# Fitting a minibinder to a cyanobacterial ATPase

This site on an ATPase from Cyanobacteriota mixes aromatic side chains with charged ones. A binder has to cover greasy surface without stranding polar groups that would otherwise be in water.

Target: MESIDDILAQLKSEYQDKDNPEQQKKQSSVKKEKAIEPKLPNLPPPASQKKSFSASNPEDALLSQIKAEFFQKDREEELKKQQQIQEEKIRQEQIKKQQRQALTREAEAWLKKLNPRSAEGLWFEEFAYSYSSKLEAAIDYLQALKET

Starting 94-residue minibinder: SRKREARRLQPEILEAFYELMGPDDAEPLFRLFEKLDGDDPSEEEIRFAIAYLRALRIRADRLGEDSDDRDEYERLKELLERFIELLEAYLEDN

In silico complex, binder last:
């Protein structure tokens, strides 16, 4: 006759094999290679909620329906917030682009006036060395001066 | 002190910039820091250094947009802003 102690020992041996320290699959601590700036647009999927319910009475079915309605409302609210964030990001990017285009004409004129042997000209040459063009460097430099 | 904190920030800024952009792009920044450490820099030299560092921050902000390294660019921007604040405080006291 099996005793309850024998049954528990059998179950524990089965779990013990599964709880062995498994091979370290990928413990590579990925330095956050990046903040994932596009946030994962997905909420955790409600897959566990998609399992069929076995409602035994009308009150349980109603409770499940109420839970589903609240979950859907929360998802809709999060999507609206995400849309507002994206719209604001696009607006700010457009403003930055227009400001940079306006600075481009000013930077062209400034470069023509710059005395390359002056103190400012010498420092600008060092700064511009890492740029693909002096115009791009001048745009950043003029923007920095306006922030002062 | 401000001077000690500025000296501690220089290698952190250089390392962050080096890792993001490489040694050839970091060399001008190293030379800027050498000038700031050498003679007593004049008020004009410090104002050029502030503008230079602000321009680097603007570049880091632009390069960090949509970059896999956005967090690293944000750290570089924060280090630059702190160093600029130390230079601005030095100008106010002298």
């Amino acid at each position: 006759m099996e005793s309850i102690d024998d049954i528990l020992a059998q179950l524990k041996s089965e779990y013990q094999d599964k709880d062995n320290p498994e091979q370290q699959k990928k413990q590579s601590s990925v330095k956050k290679e990046k903040a994932i700036e596009p946030k994962l647009p997905n909420l955790p999927p409600p897959a566990s909620q998609k399992k069929s319910f076995s409602a035994s009475n009308p009150e349980d079915a109603l409770l499940s329906q109420i839970k589903a309605e609240f979950f859907q409302k929360d998802r809709e609210e999060e999507l609206k917030k995400q849309q507002q964030i994206q719209e604001e990001k696009i607006r700010q990017e457009q403003i930055k682009k227009q400001q940079r285009q306006a600075l481009t004409r000013e930077a062209e004129a400034w470069l023509k006036k710059l005395n390359p042997r002056s103190a400012e000209g010498l420092w600008f040459e060092e700064f511009a060395y890492s740029y693909s063009s002096k115009l791009e460097a001048a745009i950043d430099y003029l923007q920095a001066l306006k922030e002062t | 002190s401000r001077k000690r904190e500025a000296r501690r920030l220089q290698p952190e800024i250089l390392e962050a910039f080096y890792e993001l952009m490489g040694p050839d792009d970091a060399e001008p920044l190293f030379r800027l820091f050498e000038k700031l450490d050498g003679d007593d820099p004049s008020e004009e030299e410090i104002r050029f250094a502030i503008a230079y560092l602000r321009a680097l921050r603007i570049r880091a902000d632009r390069l960090g947009e949509d970059s896999d390294d956005r967090d690293e660019y944000e750290r570089l921007k924060e280090l630059l802003e702190r160093f600029i604040e130390l230079l601005e405080a030095y100008l106010e006291d002298n």

All structures and binding effects here come from computation, not measurement. Each mutant is built on and compared with the baseline, the best design so far. Residues belong to the binder unless marked as the target's.

## Glu45 to Asp, Phe48 to Tyr

Q: Both residues, in helix 3, lie against target Trp123, and Phe48 also covers target Ala119 and Glu120. What do a shorter acid and an added hydroxyl do?

A: The mutant outperforms in silico and becomes the baseline. Tyr48 keeps the ring's contacts, while Asp45 adds a hydrogen bond to target Trp123. That bond may help, though the replacements are not tested separately.

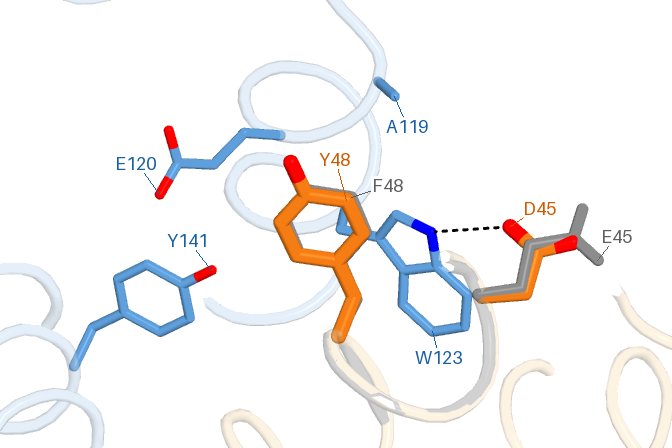
Glu45 to Asp and Phe48 to Tyr near target Trp123, with the old binder overlaid on the new pose: old side chains gray, new orange, target residues blue. Only one of the repeated predictions is pictured each time, with dashes for its possible hydrogen bonds; the description keeps to bonds found in a majority of the models.

## Gln10 to Tyr, Glu27 to Phe, Asp61 to Trp

Q: Gln10 grazes target Ile4, Glu27 has no steady partner, and Asp61 forms a salt bridge with target Lys96. Can aromatics serve here?

A: Predicted binding is sharply reduced, and no reliable pose emerges. Losing the salt bridge is one possible cause.

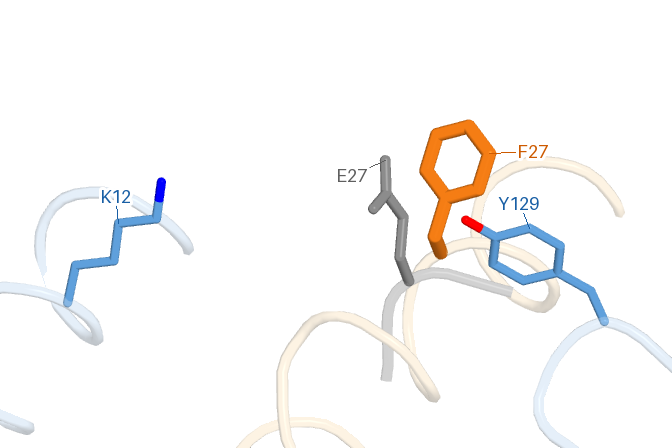
Glu27 to Phe, with target Lys12 and Tyr129.

## Lys35 to Gln, Arg59 to Glu, Glu65 to Ile

Q: Lys35 rests on target Trp123, Arg59 hydrogen-bonds to target Ser130 and lies against target Tyr131, and Glu65 pairs with target Lys96 near target Glu93. Can these charges change?

A: The mutant underperforms badly in silico, with no dependable placement. Reversing position 59's charge near target Asp140 may contribute.

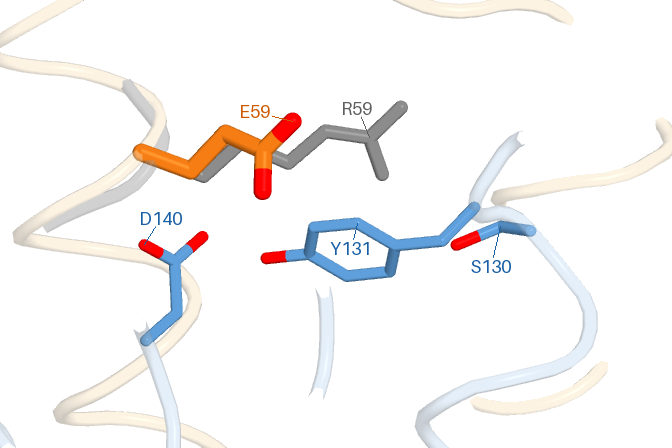
Arg59 to Glu, overlaid on the earlier pose, with target Ser130, Tyr131 and Asp140.

## Asp61 to Met

Q: What happens when only Asp61, the partner of target Lys96, changes?

A: Predicted binding is greatly reduced. Met61 finds no steady contact, although Arg54 gains packing on target Thr148. The charge pair probably matters in this baseline, which also fits the earlier Trp61 result.

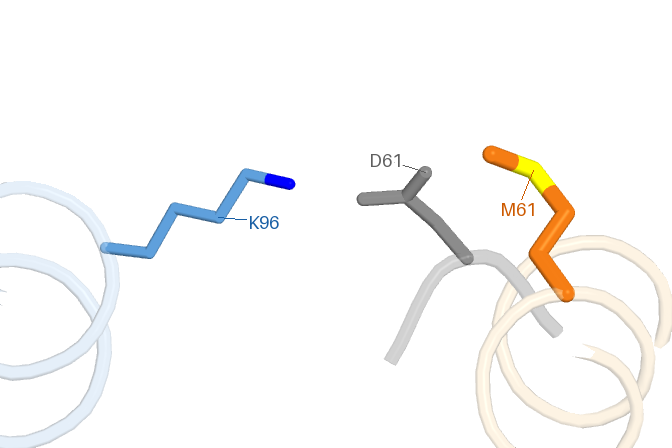
Asp61 to Met, with target Lys96.

## Arg31 to Glu, Ala55 to Leu

Q: Arg31 brushes target Glu126, while Ala55 sits against target Phe127 and Asp140. How do a reversed charge and extra bulk fare?

A: This pair underperforms heavily in silico, leaving the pose uncertain. Leu55 may crowd a tight spot, or Glu31 may repel target Glu126.

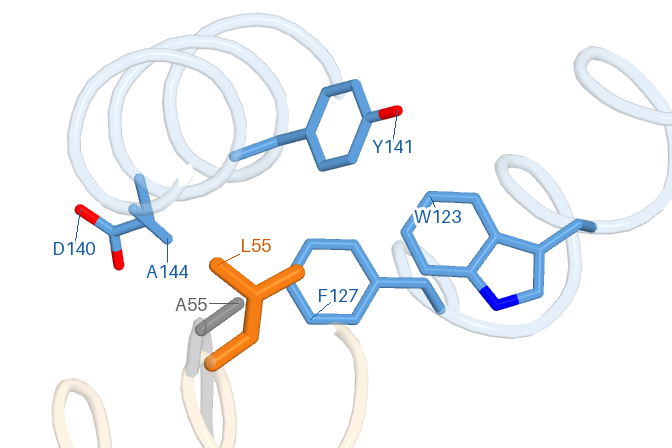
Ala55 to Leu, with target Trp123, Phe127, Asp140, Tyr141 and Ala144.

## Asp37 to Met

Q: Asp37, in helix 2, has no steady target contact. Does a hydrophobic replacement matter?

A: Predicted binding is essentially unchanged, and the baseline stays. Met37 finds no partner either, which likely explains the indifference.

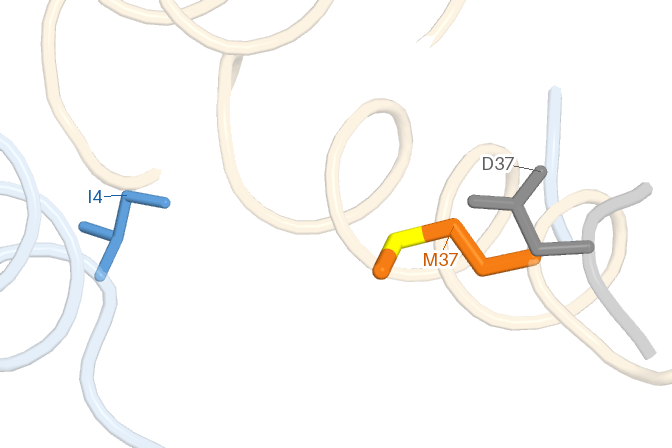
Asp37 to Met, with target Ile4.

## Asp24 to Glu, Glu27 to Leu, Ala55 to Pro

Q: Asp24 skims target Tyr129, Glu27 has no lasting contact, and Ala55 meets target Phe127 and Asp140. What does this combination do?

A: It underperforms in silico. The pose shifts: Leu27 reaches target Ile4 and Pro55 adds target Tyr141 and Ala144, but Leu32 and Lys35 leave target Trp123, and Pro28 leaves target Tyr129. Proline may distort helix 3, though its effect is not isolated.

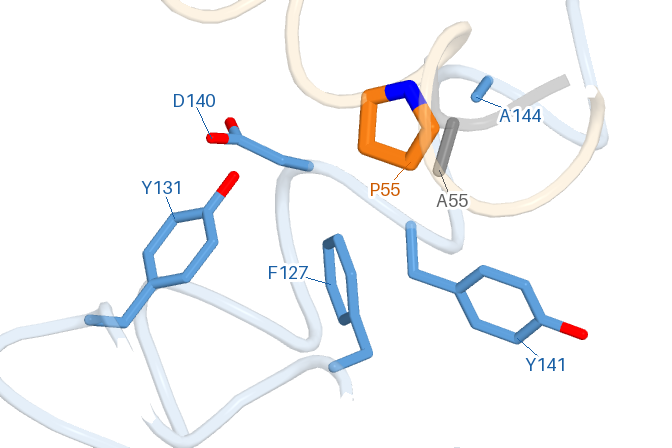
Ala55 to Pro, with target Phe127, Tyr131, Asp140, Tyr141 and Ala144.

## Pro28 to Ser

Q: Pro28, in helix 2, leans on target Tyr129. How does a small polar residue compare?

A: Predicted binding is improved, and Ser28 joins the baseline. It only brushes target Glu126, Tyr129 and Ser130, and Arg59 loses a hydrogen bond to that serine's backbone. The contacts don't explain the gain; perhaps the helix settles better without proline.

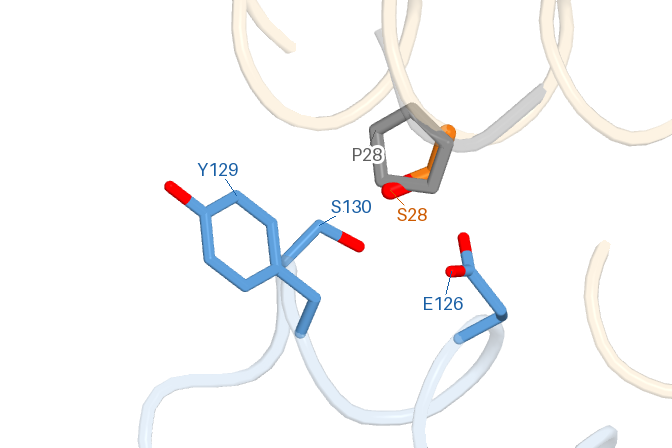
Pro28 to Ser, with the old binder overlaid on the new pose, beside target Glu126, Tyr129 and Ser130.

## Ser28 to Pro, Tyr48 to Val

Q: Ser28 lightly touches target Glu126, Tyr129 and Ser130, while Tyr48 covers target Ala119, Glu120 and Trp123. What if proline returns and the ring goes?

A: Predicted binding is steeply reduced, with no trustworthy pose. The previous baseline docked with Pro28, which points to Val48, probably too short to cover this patch.

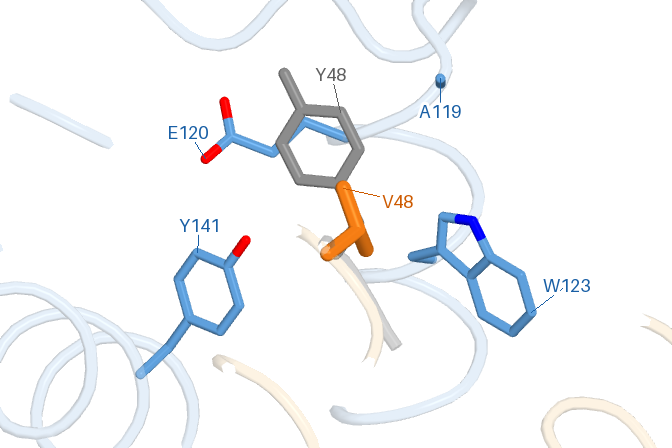
Tyr48 to Val, with target Ala119, Glu120, Trp123 and Tyr141.

## Pro11 to Trp, Pro23 to Ala, Glu65 to Asp

Q: Pro11 grazes target Leu11, Pro23 lacks a steady partner, and Glu65 pairs with target Lys96. What changes?

A: Predicted binding is about level, so nothing carries forward. Trp11 packs against target Leu11 and Lys12, and Asp65 keeps the salt bridge. As the pose shifts, losses such as Arg31's pairing with target Glu126 may offset the gains.

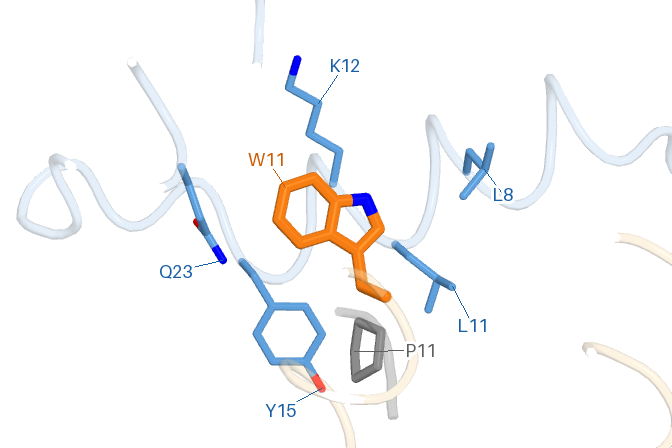
Pro11 to Trp, with target Leu8, Leu11, Lys12, Tyr15 and Gln23.

## Ile58 to Arg

Q: Ile58 nestles against target Gln143, Ala144 and Glu147. Does a positive charge suit this spot?

A: The mutant underperforms severely in silico and has no convincing pose. Despite the nearby acid, compact hydrophobic packing seems to matter more.

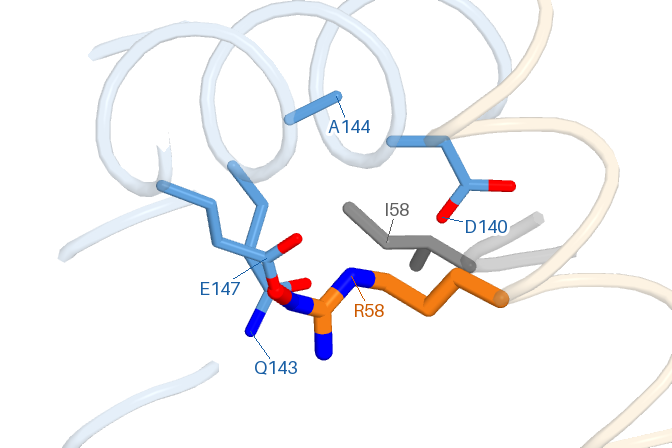
Ile58 to Arg, with target Asp140, Gln143, Ala144 and Glu147.

## Tyr18 to Glu, Glu44 to Asp, Arg54 to Glu

Q: Tyr18 contacts target Leu8, Glu44 skims target Ala119, and Arg54 rests on target Ala144 while hydrogen-bonding to target Thr148. How do acids fare here?

A: Predicted binding is much reduced, and the placement is unresolved. Glu54 might repel target Glu147, and Glu18 is a poor match for leucine.

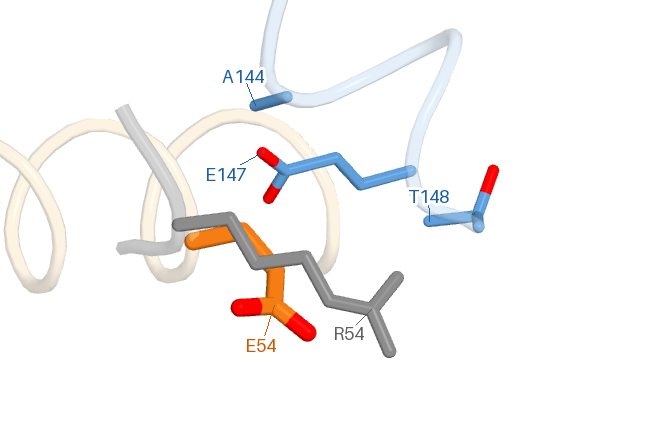
Arg54 to Glu, with target Ala144, Glu147 and Thr148.

## Leu14 to His, Glu19 to Gln

Q: In helix 1, Leu14 just reaches target Leu11, and Glu19 has no regular contact. Do these replacements register?

A: Predicted binding is roughly unchanged, and the baseline holds. The pose shifts, but neither new residue engages the target steadily, suggesting peripheral positions.

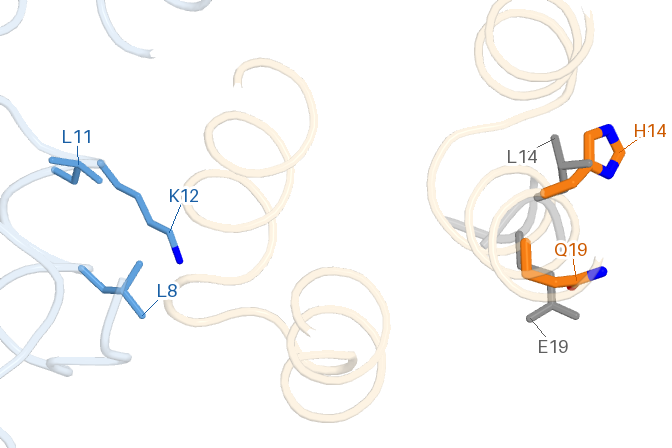
Leu14 to His and Glu19 to Gln, with target Leu8, Leu11 and Lys12.

## Arg59 to Leu

Q: In this baseline, Arg59 lies along target Tyr131. Can leucine do that job?

A: Alone, this replacement underperforms drastically in silico, with no credible pose. Arginine's reach and polar, charged tip probably supply something leucine cannot.

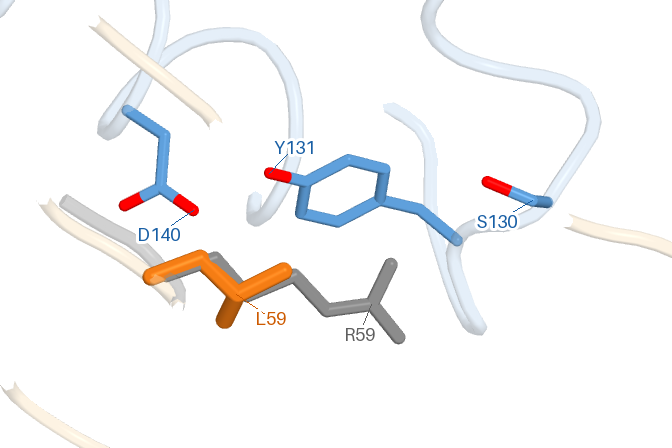
Arg59 to Leu, overlaid on the earlier pose, with target Ser130, Tyr131 and Asp140.

## Asp25 to Gly, Leu32 to Met, Tyr52 to Leu

Q: Asp25 hydrogen-bonds to target Ser130, Leu32 touches target Trp123, and Tyr52 touches target Phe127. What follows from reshaping all three?

A: The mutant outperforms in silico, and all three enter the baseline. Met32 and Leu52 each contact both target rings, Leu52 adds target Tyr141, and Leu36 reaches target Trp123. Arg59 regains its backbone hydrogen bond. Better nonpolar fit plausibly outweighs the hydrogen bonds lost at positions 25 and 54, though no single replacement can take credit.

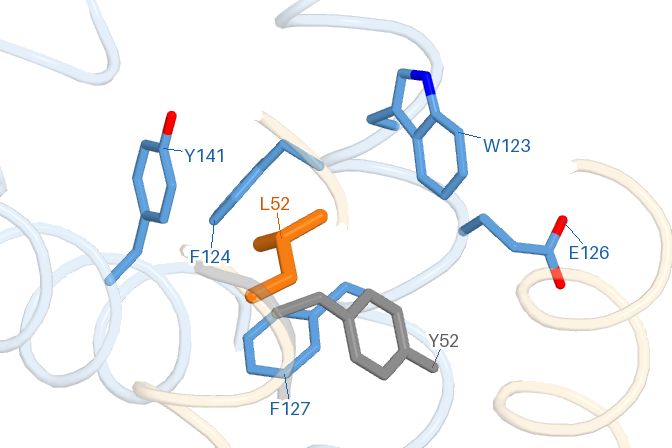
Tyr52 to Leu, with target Trp123, Phe124, Glu126, Phe127 and Tyr141.

## Lys35 to Arg, Ala49 to His, Glu74 to Ala

Q: Lys35 and Ala49 both touch target Trp123, while Glu74, in helix 4, has no steady contact. What do these replacements bring?

A: Predicted binding is effectively unchanged, so none is kept. Arg35 hydrogen-bonds to the backbone of target Leu122, and His49 stays on target Trp123. Leu36 loses that ring, perhaps cancelling the gain.

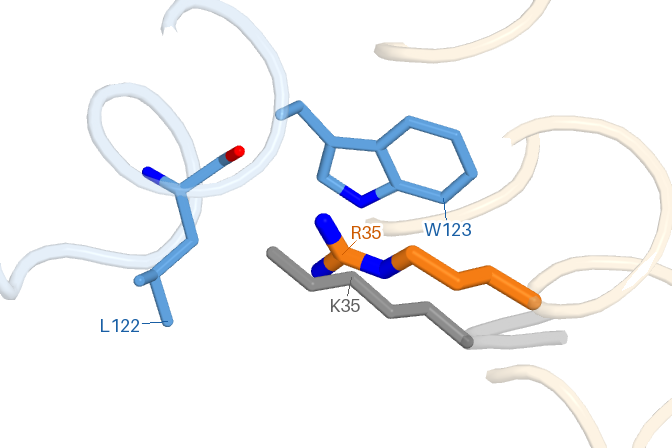
Lys35 to Arg, with target Leu122 and Trp123.

## Glu44 to Ala, Arg59 to Ile

Q: Glu44 brushes target Ala119. Arg59 hydrogen-bonds to the side chain and backbone of target Ser130 and lies on target Tyr131. Can nonpolar residues substitute?

A: Predicted binding is strongly reduced, without a reliable pose. Isoleucine cannot make those side-chain hydrogen bonds, and the Leu59 result makes this position the likelier cause.

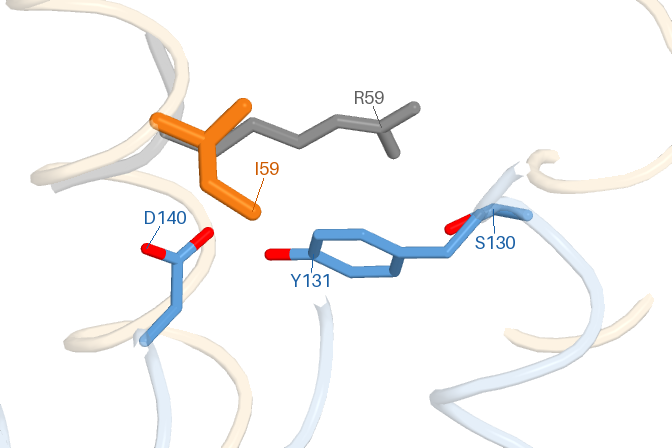
Arg59 to Ile, overlaid on the earlier pose, with target Ser130, Tyr131 and Asp140.

## Ala51 to Val

Q: Ala51, in helix 3, meets target Tyr141. What does a little more bulk do?

A: Predicted binding is about the same, and the baseline stands. Val51 adds target Ala144 and Leu145, so there seems to be room, but the extra contact brings no clear benefit.

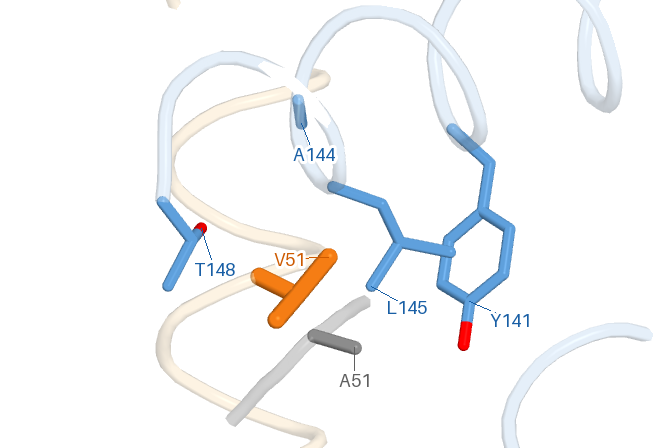
Ala51 to Val, with target Tyr141, Ala144, Leu145 and Thr148.

## What this target wants

The best design carries Asp25 to Gly, Pro28 to Ser, Leu32 to Met, Glu45 to Asp, Phe48 to Tyr and Tyr52 to Leu. It far outperforms the start in silico, with a confidently predicted interface.

Final sequence: SRKREARRLQPEILEAFYELMGPDGAESLFRMFEKLDGDDPSEEDIRYAIALLRALRIRADRLGEDSDDRDEYERLKELLERFIELLEAYLEDN

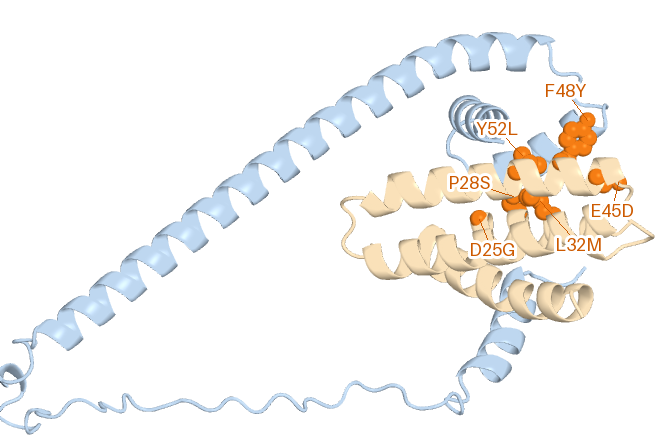
The final complex, target pale blue and binder pale orange, with side chains that differ from the start as orange spheres.

The predictions favor close packing around target Trp123, Phe127 and Tyr141, supplied by Met32, Leu52 and an aromatic ring at 48, with Asp45 hydrogen-bonding to the tryptophan. They favor serine over proline at 28, compact hydrophobic Ile58 against target Gln143 and Ala144, and Arg59 at target Ser130 and Tyr131. Small Ala55 appears safest, though it was never replaced alone.

Acids near target Lys96 also look useful: removing Asp61 is costly in an earlier baseline, although Glu65 holds that salt bridge in the final model. The predictions argue against valine at 48, arginine at 58, nonpolar residues at 61, and acidic or aliphatic replacements at 59. Extra contacts alone, as at 51, need not improve predicted binding.